How does a small helical protein cover a greasy helix and, beside it, satisfy loops where acidic side chains mix with tyrosines? That is the problem at this site on Neuropilin-1a-like, from Clupeocephala. All structures and binding effects here are inferred by computation, not observed in experiments.

Target sequence: MRSGLLLFLLTQVLSVSCLAQTDKCGDHIVVHAPDYLTSPGYPSAYLSSQLCRWVITAPEAGQRILINFNPHFDLEDRECKYDYVEVRDGVDESGQLVGKYCGKIAPSPVVSSGNQLFIKFVSDYETHGAGFSIRYEIFKTGESQNDSVMKSR

Starting minibinder: NLNYKILYILMKILMEKSKKIFEREGEKMKKIYEKLKKAAENASEEEIDDIAMAFTILVQYVISKIRKRRQ

Folding the sequences together gives this model.
């Protein structure tokens, strides 16, 4: 009977939709000192079905942000289609893409173009790997121990 | 008729929502999904019920596999 087929179809639409649900995570961070953000569950295993958004903001408009990934990095590598961490300049998905990362090799350090950096982590219904940890801090020049003199200039 | 149109709309919705699940399951499942999708797009009113049932059963099967793996 077609009415039973319609009910069965609707049931599977709902089941697929339920499987696609994500838990929201993330924060708006103002950088005062070096600190960390991680995928939920790091380093044991990153949690499935996550959608995390972080905005990292340096306190002064002329400052830039440096991030470093911990070498203990593992997001399931399916061409970054399902599980990935994404870094953009700015404050949301409209910002210039810096990189989209997955696999077992931690990305190289990133320095923001302005005083804000957007980080998005996505995982789907199945996951395997430790996840990631990012150390963020105010970007400092590579200048020597004359930082007090350089600041005055 | 209305029931046919509703069936077709629901089947299109299910196909779109389930695409990622089939692709993630591997190349064999992706190919089966594409064949069933094509059959549904070309189905007559006489054929659509059987194709819709077959597709929906396959979706149920794949979802049950995923749920079993996740516990």
């Amino acid at each position: 009977m077609r009415s039973g087929l319609l009910l069965f179809l609707l049931t599977q639409v709902l089941s697929v939709s339920c499987l696609a649900q994500t838990d929201k995570c993330g924060d708006h961070i103002v950088v005062h000192a070096p600190d960390y953000l991680t995928s939920p569950g790091y380093p044991s295993a990153y949690l499935s079905s996550q959608l995390c958004r972080w905005v990292i903001t340096a306190p002064e408009a002329g400052q830039r942000i440096l991030i470093n990934f911990n070498p203990h990095f593992d997001l399931e590598d399916r061409e970054c289609k399902y599980d990935y961490v994404e870094v953009r300049d700015g404050v949301d998905e409209s910002g210039q893409l810096v990189g989209k990362y997955c696999g077992k090799i931690a990305p190289s350090p990133v320095v923001s173009s302005g005083n804000q950096l957007f980080i998005k982590f996505v995982s789907d219904y199945e996951t395997h790997g430790a996840g990631f940890s990012i150390r963020y801090e105010i970007f400092k020049t590579g200048e020597s121990q004359n930082d007090s003199v350089m600041k005055s200039r | 008729n209305l029931n046919y149109k509703i069936l077709y709309i629901l089947m299109k919705i299910l196909m779109e929502k389930s695409k990622k699940i089939f692709e993630r399951e591997g190349e064999k499942m992706k190919k089966i999904y594409e064949k069933l999708k094509k059959a549904a797009e070309n189905a007559s009113e006489e054929e659509i019920d059987d194709i819709a049932m077959a597709f929906t059963i396959l979706v149920q099967y794949v979802i049950s596999k995923i749920r079993k793996r996740r516990q």

The binder lays its first and third helices against the target helix that runs from R2 to L19. Their far ends reach the target loops carrying Y82, D124, Y125 and E126. The starting design is the first running best.

Q: Imagine a binder that differs from the running best only by L14->A/M53->Q. How would its affinity compare?

A: Predicted affinity is much lower. Binder L14, in the first helix, rests against target L9, Q12 and V13, which alanine can hardly reach. In the third helix, Q53 keeps methionine's contact with target L5 but loses F8. Both mutations remove nonpolar surface, so either could be responsible.

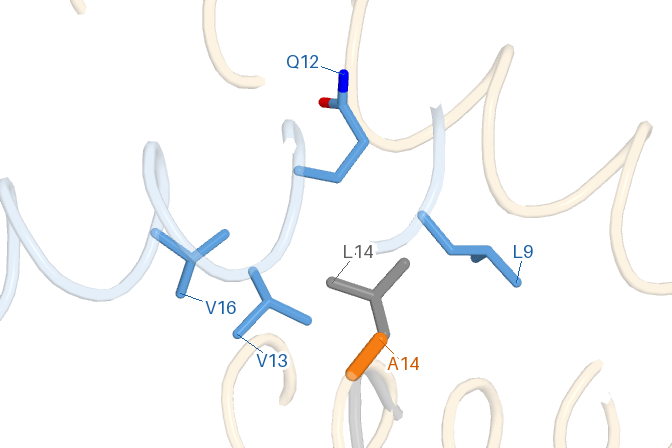
L14->A near target L9, Q12 and V13, with the old side chain gray, the new one orange and target residues blue. Throughout, dashed lines are the polar contacts of just the one model drawn; a bond that most other predictions lack is treated as absent in the text.

Q: Does the L14->F/I21->R variant hold on to the target more tightly?

A: Seemingly not; its predicted grip loosens sharply. Binder L14 sits on the target helix and I21 on target Y125. The variant has no reliable modelled placement, so new contacts cannot explain the loss. A bulky ring or a partly buried charge might fit poorly.

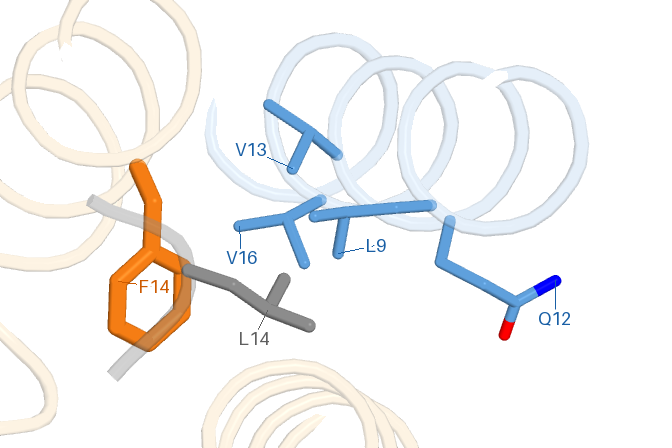
L14->F with target L9, Q12, V13 and V16.

Q: How would you rate K17->D/I21->W as a modification to binding?

A: Very harmful, by prediction. Binder K17 leans on target V13, whereas the shorter aspartate only grazes V16 and S17. Binder W21 keeps target Y125 and adds V16 and L19, but binder M53 and I57 both lose target F8. Extra local packing may come at the expense of the fit elsewhere.

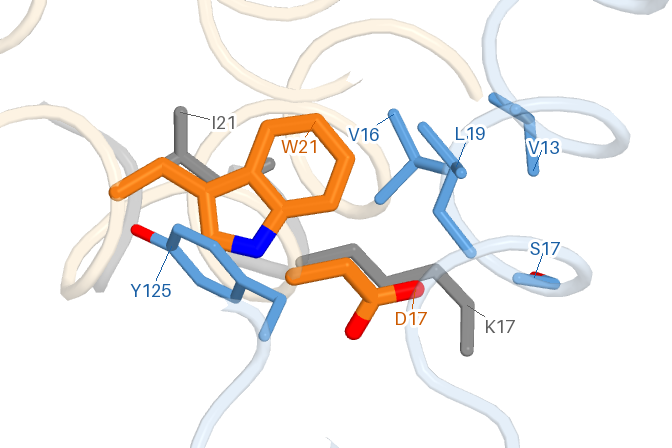
I21->W and K17->D with target V13, V16, L19 and Y125.

Q: Suppose the only differences from the running best are K20->H/R67->M. How would affinity compare?

A: Predicted affinity is higher, and this variant becomes the running best. Binder K20 lies against target Y82 and forms a salt bridge with D124. Histidine keeps both neighbors, trades the bridge for a hydrogen bond and adds target Y125. A polar ring plausibly suits this mix of tyrosines and acid. Binder position 67 merely shifts from brushing target S15 to brushing L19, though its contribution cannot be separated.

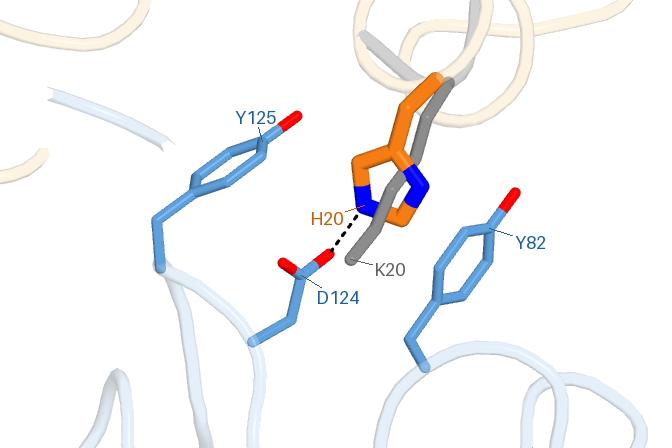
K20->H with target Y82, D124 and Y125.

Q: Does R24->K/A52->S give a tighter hold?

A: Seemingly not; the computed grip stays similar, and neither mutation is kept. Like arginine, binder K24 pairs with target D124 and hydrogen-bonds to the E126 backbone, although the bridge to target E76 disappears. A new bridge from binder E23 to target K81 may compensate. Binder S52, still small, stays against target L5.

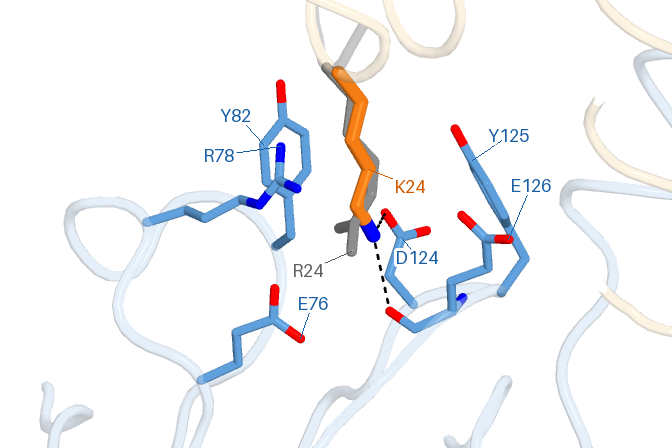
R24->K among target E76, R78, Y82, D124, Y125 and E126.

Q: How does S18->H/E23->D rate as a change to binding?

A: Most likely very harmful, according to the prediction. In the first helix, binder S18 only skims target V16, and binder E23 only skims target Y82. No dependable bound arrangement emerges for the variant, and such faint original contacts do not explain the loss.

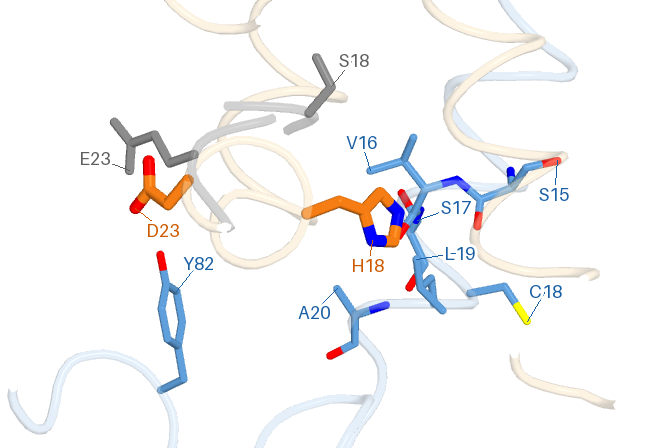
S18->H and E23->D, laid onto the earlier design's pose, near target V16, L19 and Y82.

Q: Picture the running best with just K17->F/S18->V. Where would its affinity stand?

A: Far lower, as modelled. Binder F17 retains lysine's contact with target V13 and adds V16, while binder V18 settles onto that same valine. Yet in the third helix, binder I57, Q60 and I63 lose target F8, Q12 and S15, respectively. Added bulk on one binder helix may unseat the other.

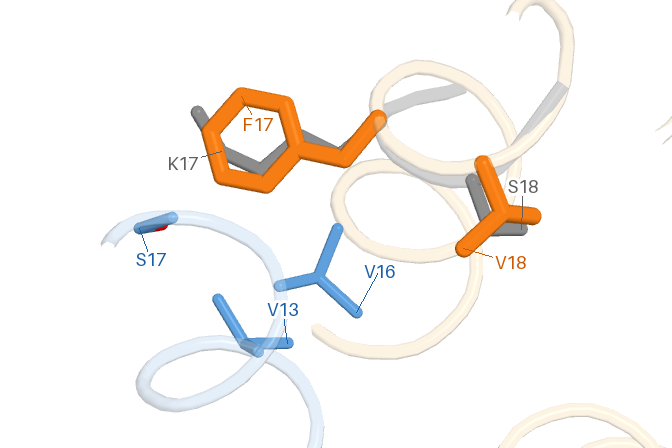
K17->F and S18->V beside target V13, V16 and S17.

Q: Does the N3->Y/Q60->L variant grip the target more firmly?

A: Seemingly yes; it is predicted to bind better, and both mutations join the running best. Binder N3 scarcely reaches target R2, whereas tyrosine lies against R2 and L6. Binder L60 meets target F8 and Q12 as glutamine does, but offers the phenyl ring a nonpolar partner. Greater burial at either position may outweigh the lost salt bridge between binder D49 and target R2.

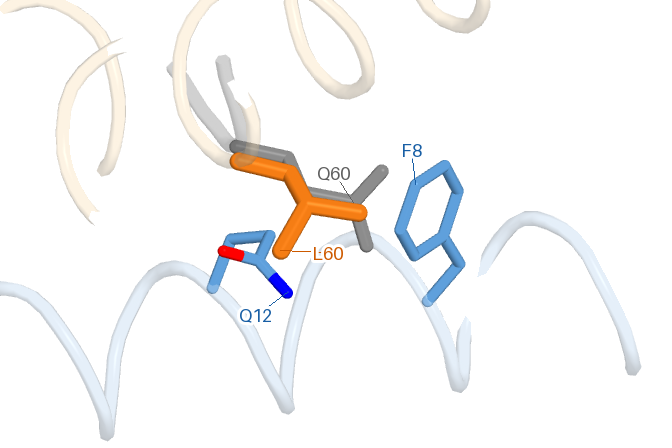
Q60->L against target F8 and Q12.

Q: What rating does A52->L/M67->T deserve?

A: It is expected to be very harmful. Both positions lie in the binder's third helix. Leucine, like alanine, only grazes target L5 and L9, and threonine gives up methionine's faint touch on L19. Binder M11 and L14 also lose target L9, which may matter more than these small local changes.

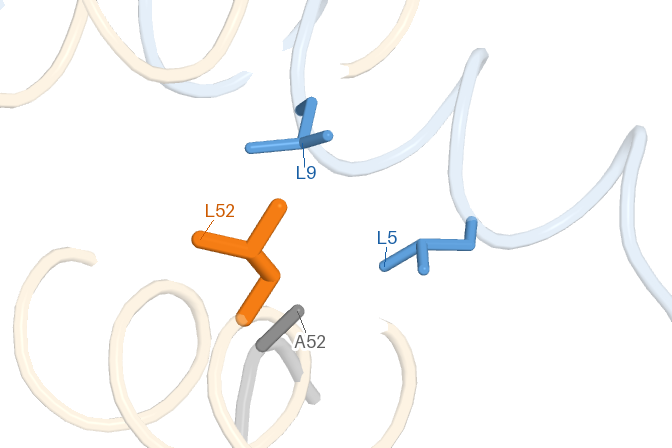
A52->L near target L5 and L9.

Q: Imagine changing only I66->M/R70->K. How would affinity compare with the running best?

A: Computed affinity is much lower. Near the end of the third helix, binder M66 touches target L19 and Y125 just as isoleucine does. Binder R70 hydrogen-bonds to the target Y125 backbone and rests on E126, while lysine merely brushes Y125. Losing that anchor is a plausible cost, though the more flexible methionine may also contribute.

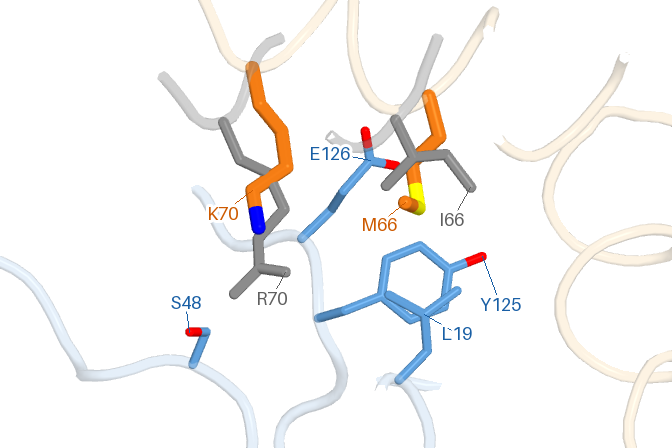
I66->M and R70->K with target L19, S48, Y125 and E126.

Q: Does the H20->F/A52->Y variant hold the target more tightly?

A: Seemingly not; its modelled grip is far looser. Phenylalanine cannot make histidine's hydrogen bond to target D124. It leaves target Y82 and D124 for V16, L19 and A20, while keeping Y125. Binder Y52 loses even alanine's light contact with target L5 and L9. A ring alone may be insufficient at position 20, although the large tyrosine could also be to blame.

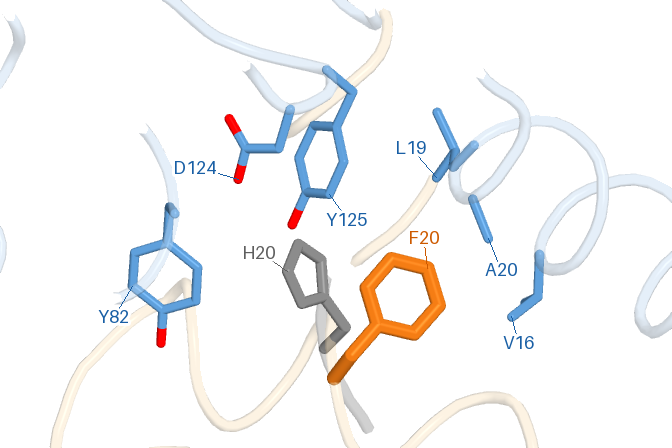
H20->F with target V16, L19, A20, Y82, D124 and Y125.

Q: How would you rate Y4->L/S18->T?

A: Harmful, most likely, on the computed evidence. At the start of the first helix, binder Y4 lies against target R2 and hydrogen-bonds to it, whereas leucine finds no lasting partner. Binder T18 meets target V16 more fully than serine, but binder L14 loses target L9. The added methyl group apparently does not make up for these losses.

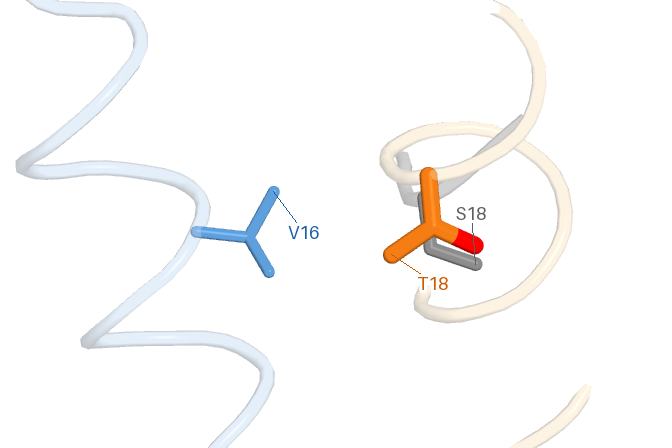
S18->T beside target V16.

Q: Take the running best with K17->L/I66->T. How would its affinity compare?

A: It is predicted to be much lower. Binder K17 now spans target V13 and V16, and leucine keeps only V16. Binder T66 keeps target Y125 but gives up isoleucine's contact with L19. Each replacement touches one partner where there were two, which suggests that reach matters. Lysine's long carbon chain can serve as packing surface despite its charged tip.

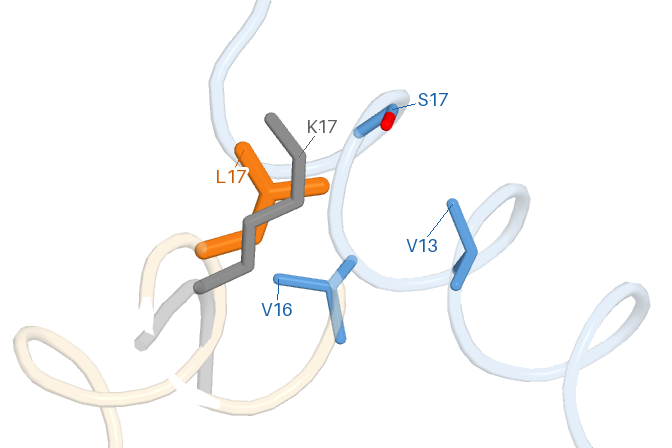
K17->L near target V13, V16 and S17.

Q: Does Y4->F/I66->L strengthen the hold on the target?

A: Seemingly not; the predicted hold weakens greatly. Binder F4 stays against target R2 but lacks tyrosine's hydroxyl, and the hydrogen bond goes. Binder L66 retains target L19 and Y125 and adds E126, while binder H20 stops packing against target D124. The missing bond or the altered branching could be responsible, though the contacts only partly explain so large a drop.

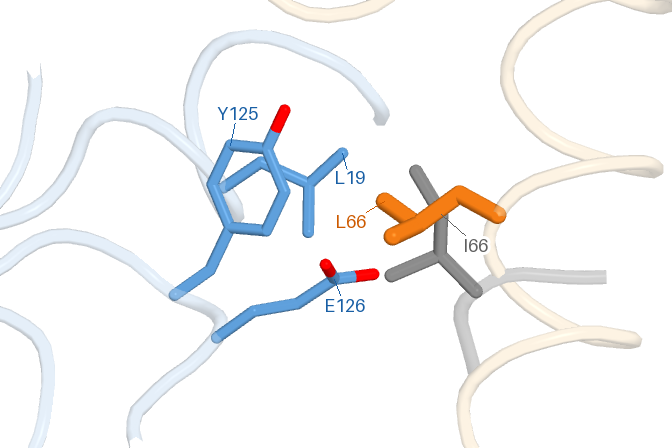
I66->L with target L19, Y125 and E126.

Q: How does T56->Y/R70->F rate as a modification to binding?

A: Probably harmful, as modelled. In the third helix, binder Y56 keeps threonine's partners, target F8 and Q12, and adds a backbone hydrogen bond with Q12. However, binder I57 and L60 lose target F8, perhaps crowded out by the ring. Binder F70 lies on target Y125 and E126 but cannot donate arginine's hydrogen bond.

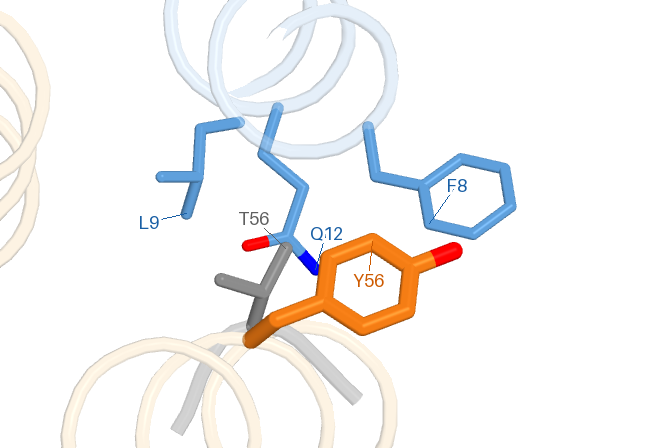
T56->Y with target F8, L9 and Q12.

Q: Consider a binder that differs only by A52->I/I63->T. Where would its affinity stand?

A: Far below the running best, by prediction. Binder I52 meets target L6 and L10, where alanine skims L5 and L9. Further along the third helix, position 63 moves from target S15 and V16 to C18 and L19. Binder L10, M11 and K17 each lose a contact too, which suggests that the helices have slipped out of their earlier alignment.

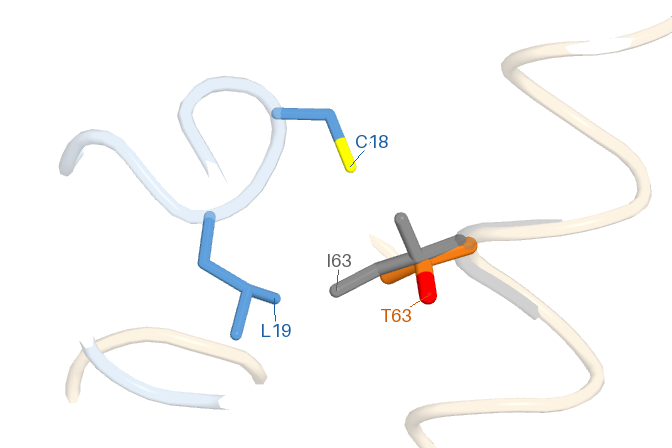
I63->T, with the old binder laid onto the new pose, near target C18 and L19.

Q: Does the L10->F/L14->D variant cling more tightly?

A: Seemingly not; its expected grip is much weaker. Binder L10 covers target L6 and L9, and binder L14 covers target L9, Q12 and V13. The variant cannot be placed with confidence, so its contacts are unknown. Burying an aspartate among nonpolar side chains is generally costly, and the phenylalanine may add crowding.

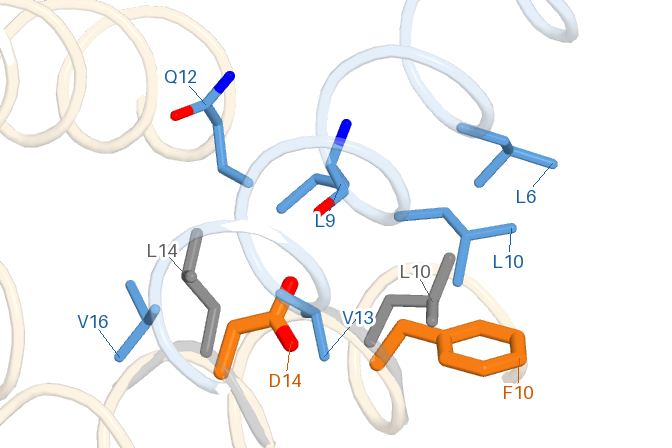
L14->D and L10->F, laid onto the earlier design's pose, with target L6, L9, Q12 and V13.

Q: What rating would you give T56->V/R70->M?

A: Very harmful, the prediction suggests. Binder T56 sits on target F8 and Q12, but valine meets target L10 as the binder shifts position. Binder M70 keeps target E126 and loses the hydrogen bond to the Y125 backbone. Even distant binder Y3 changes partners. Either lost polar group may have helped to set the alignment.

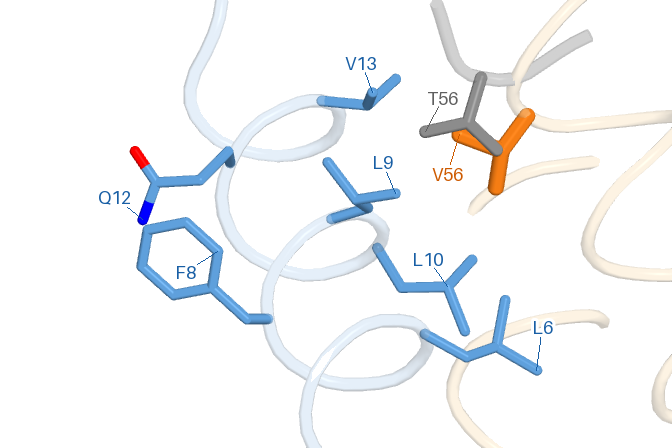
T56->V with target F8, L9, L10 and Q12.

The best design overall carries N3->Y/K20->H/Q60->L/R67->M. It is predicted to bind better than the start, and its interface is modelled with confidence.

Final minibinder: NLYYKILYILMKILMEKSKHIFEREGEKMKKIYEKLKKAAENASEEEIDDIAMAFTILVLYVISKIMKRRQ

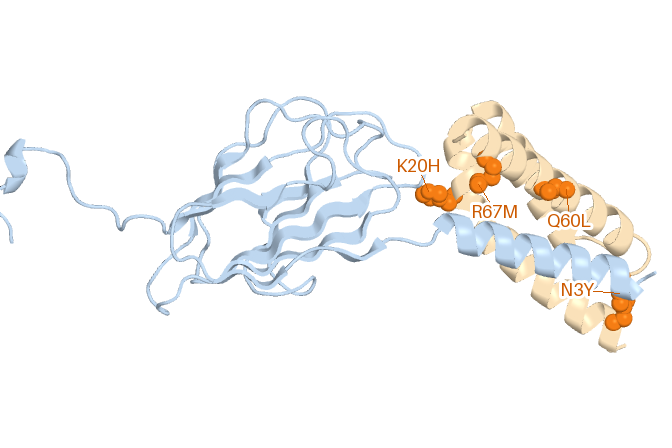
The final complex, with the target pale blue, the binder pale orange and the side chains that differ from the start as orange spheres.

Along the target helix, the predictions favor a continuous strip of medium-sized nonpolar side chains: binder L7, L10 and L14 on one side, and M53, I57, L60 and I63 on the other. Binder Y3 and Y4 meet target R2, the long chain of binder K17 covers two target valines, and binder I66 spans target L19 and Y125.

At the loops, they favor side chains that both pack and hydrogen-bond. That means histidine at binder position 20 and arginine or lysine at 24, both facing target D124, and arginine at 70 for the target Y125 backbone.

They disfavor variants that shrink, enlarge or charge binder L14, put bulk at 18 or 52, replace K17, I21, T56 or I66, or remove the hydrogen bonds at 4, 20 or 70. Because the mutations come in pairs, each single-position preference remains an inference. Across the site, the predictions favor keeping both binder helices seated over gaining a local contact at the expense of those nearby.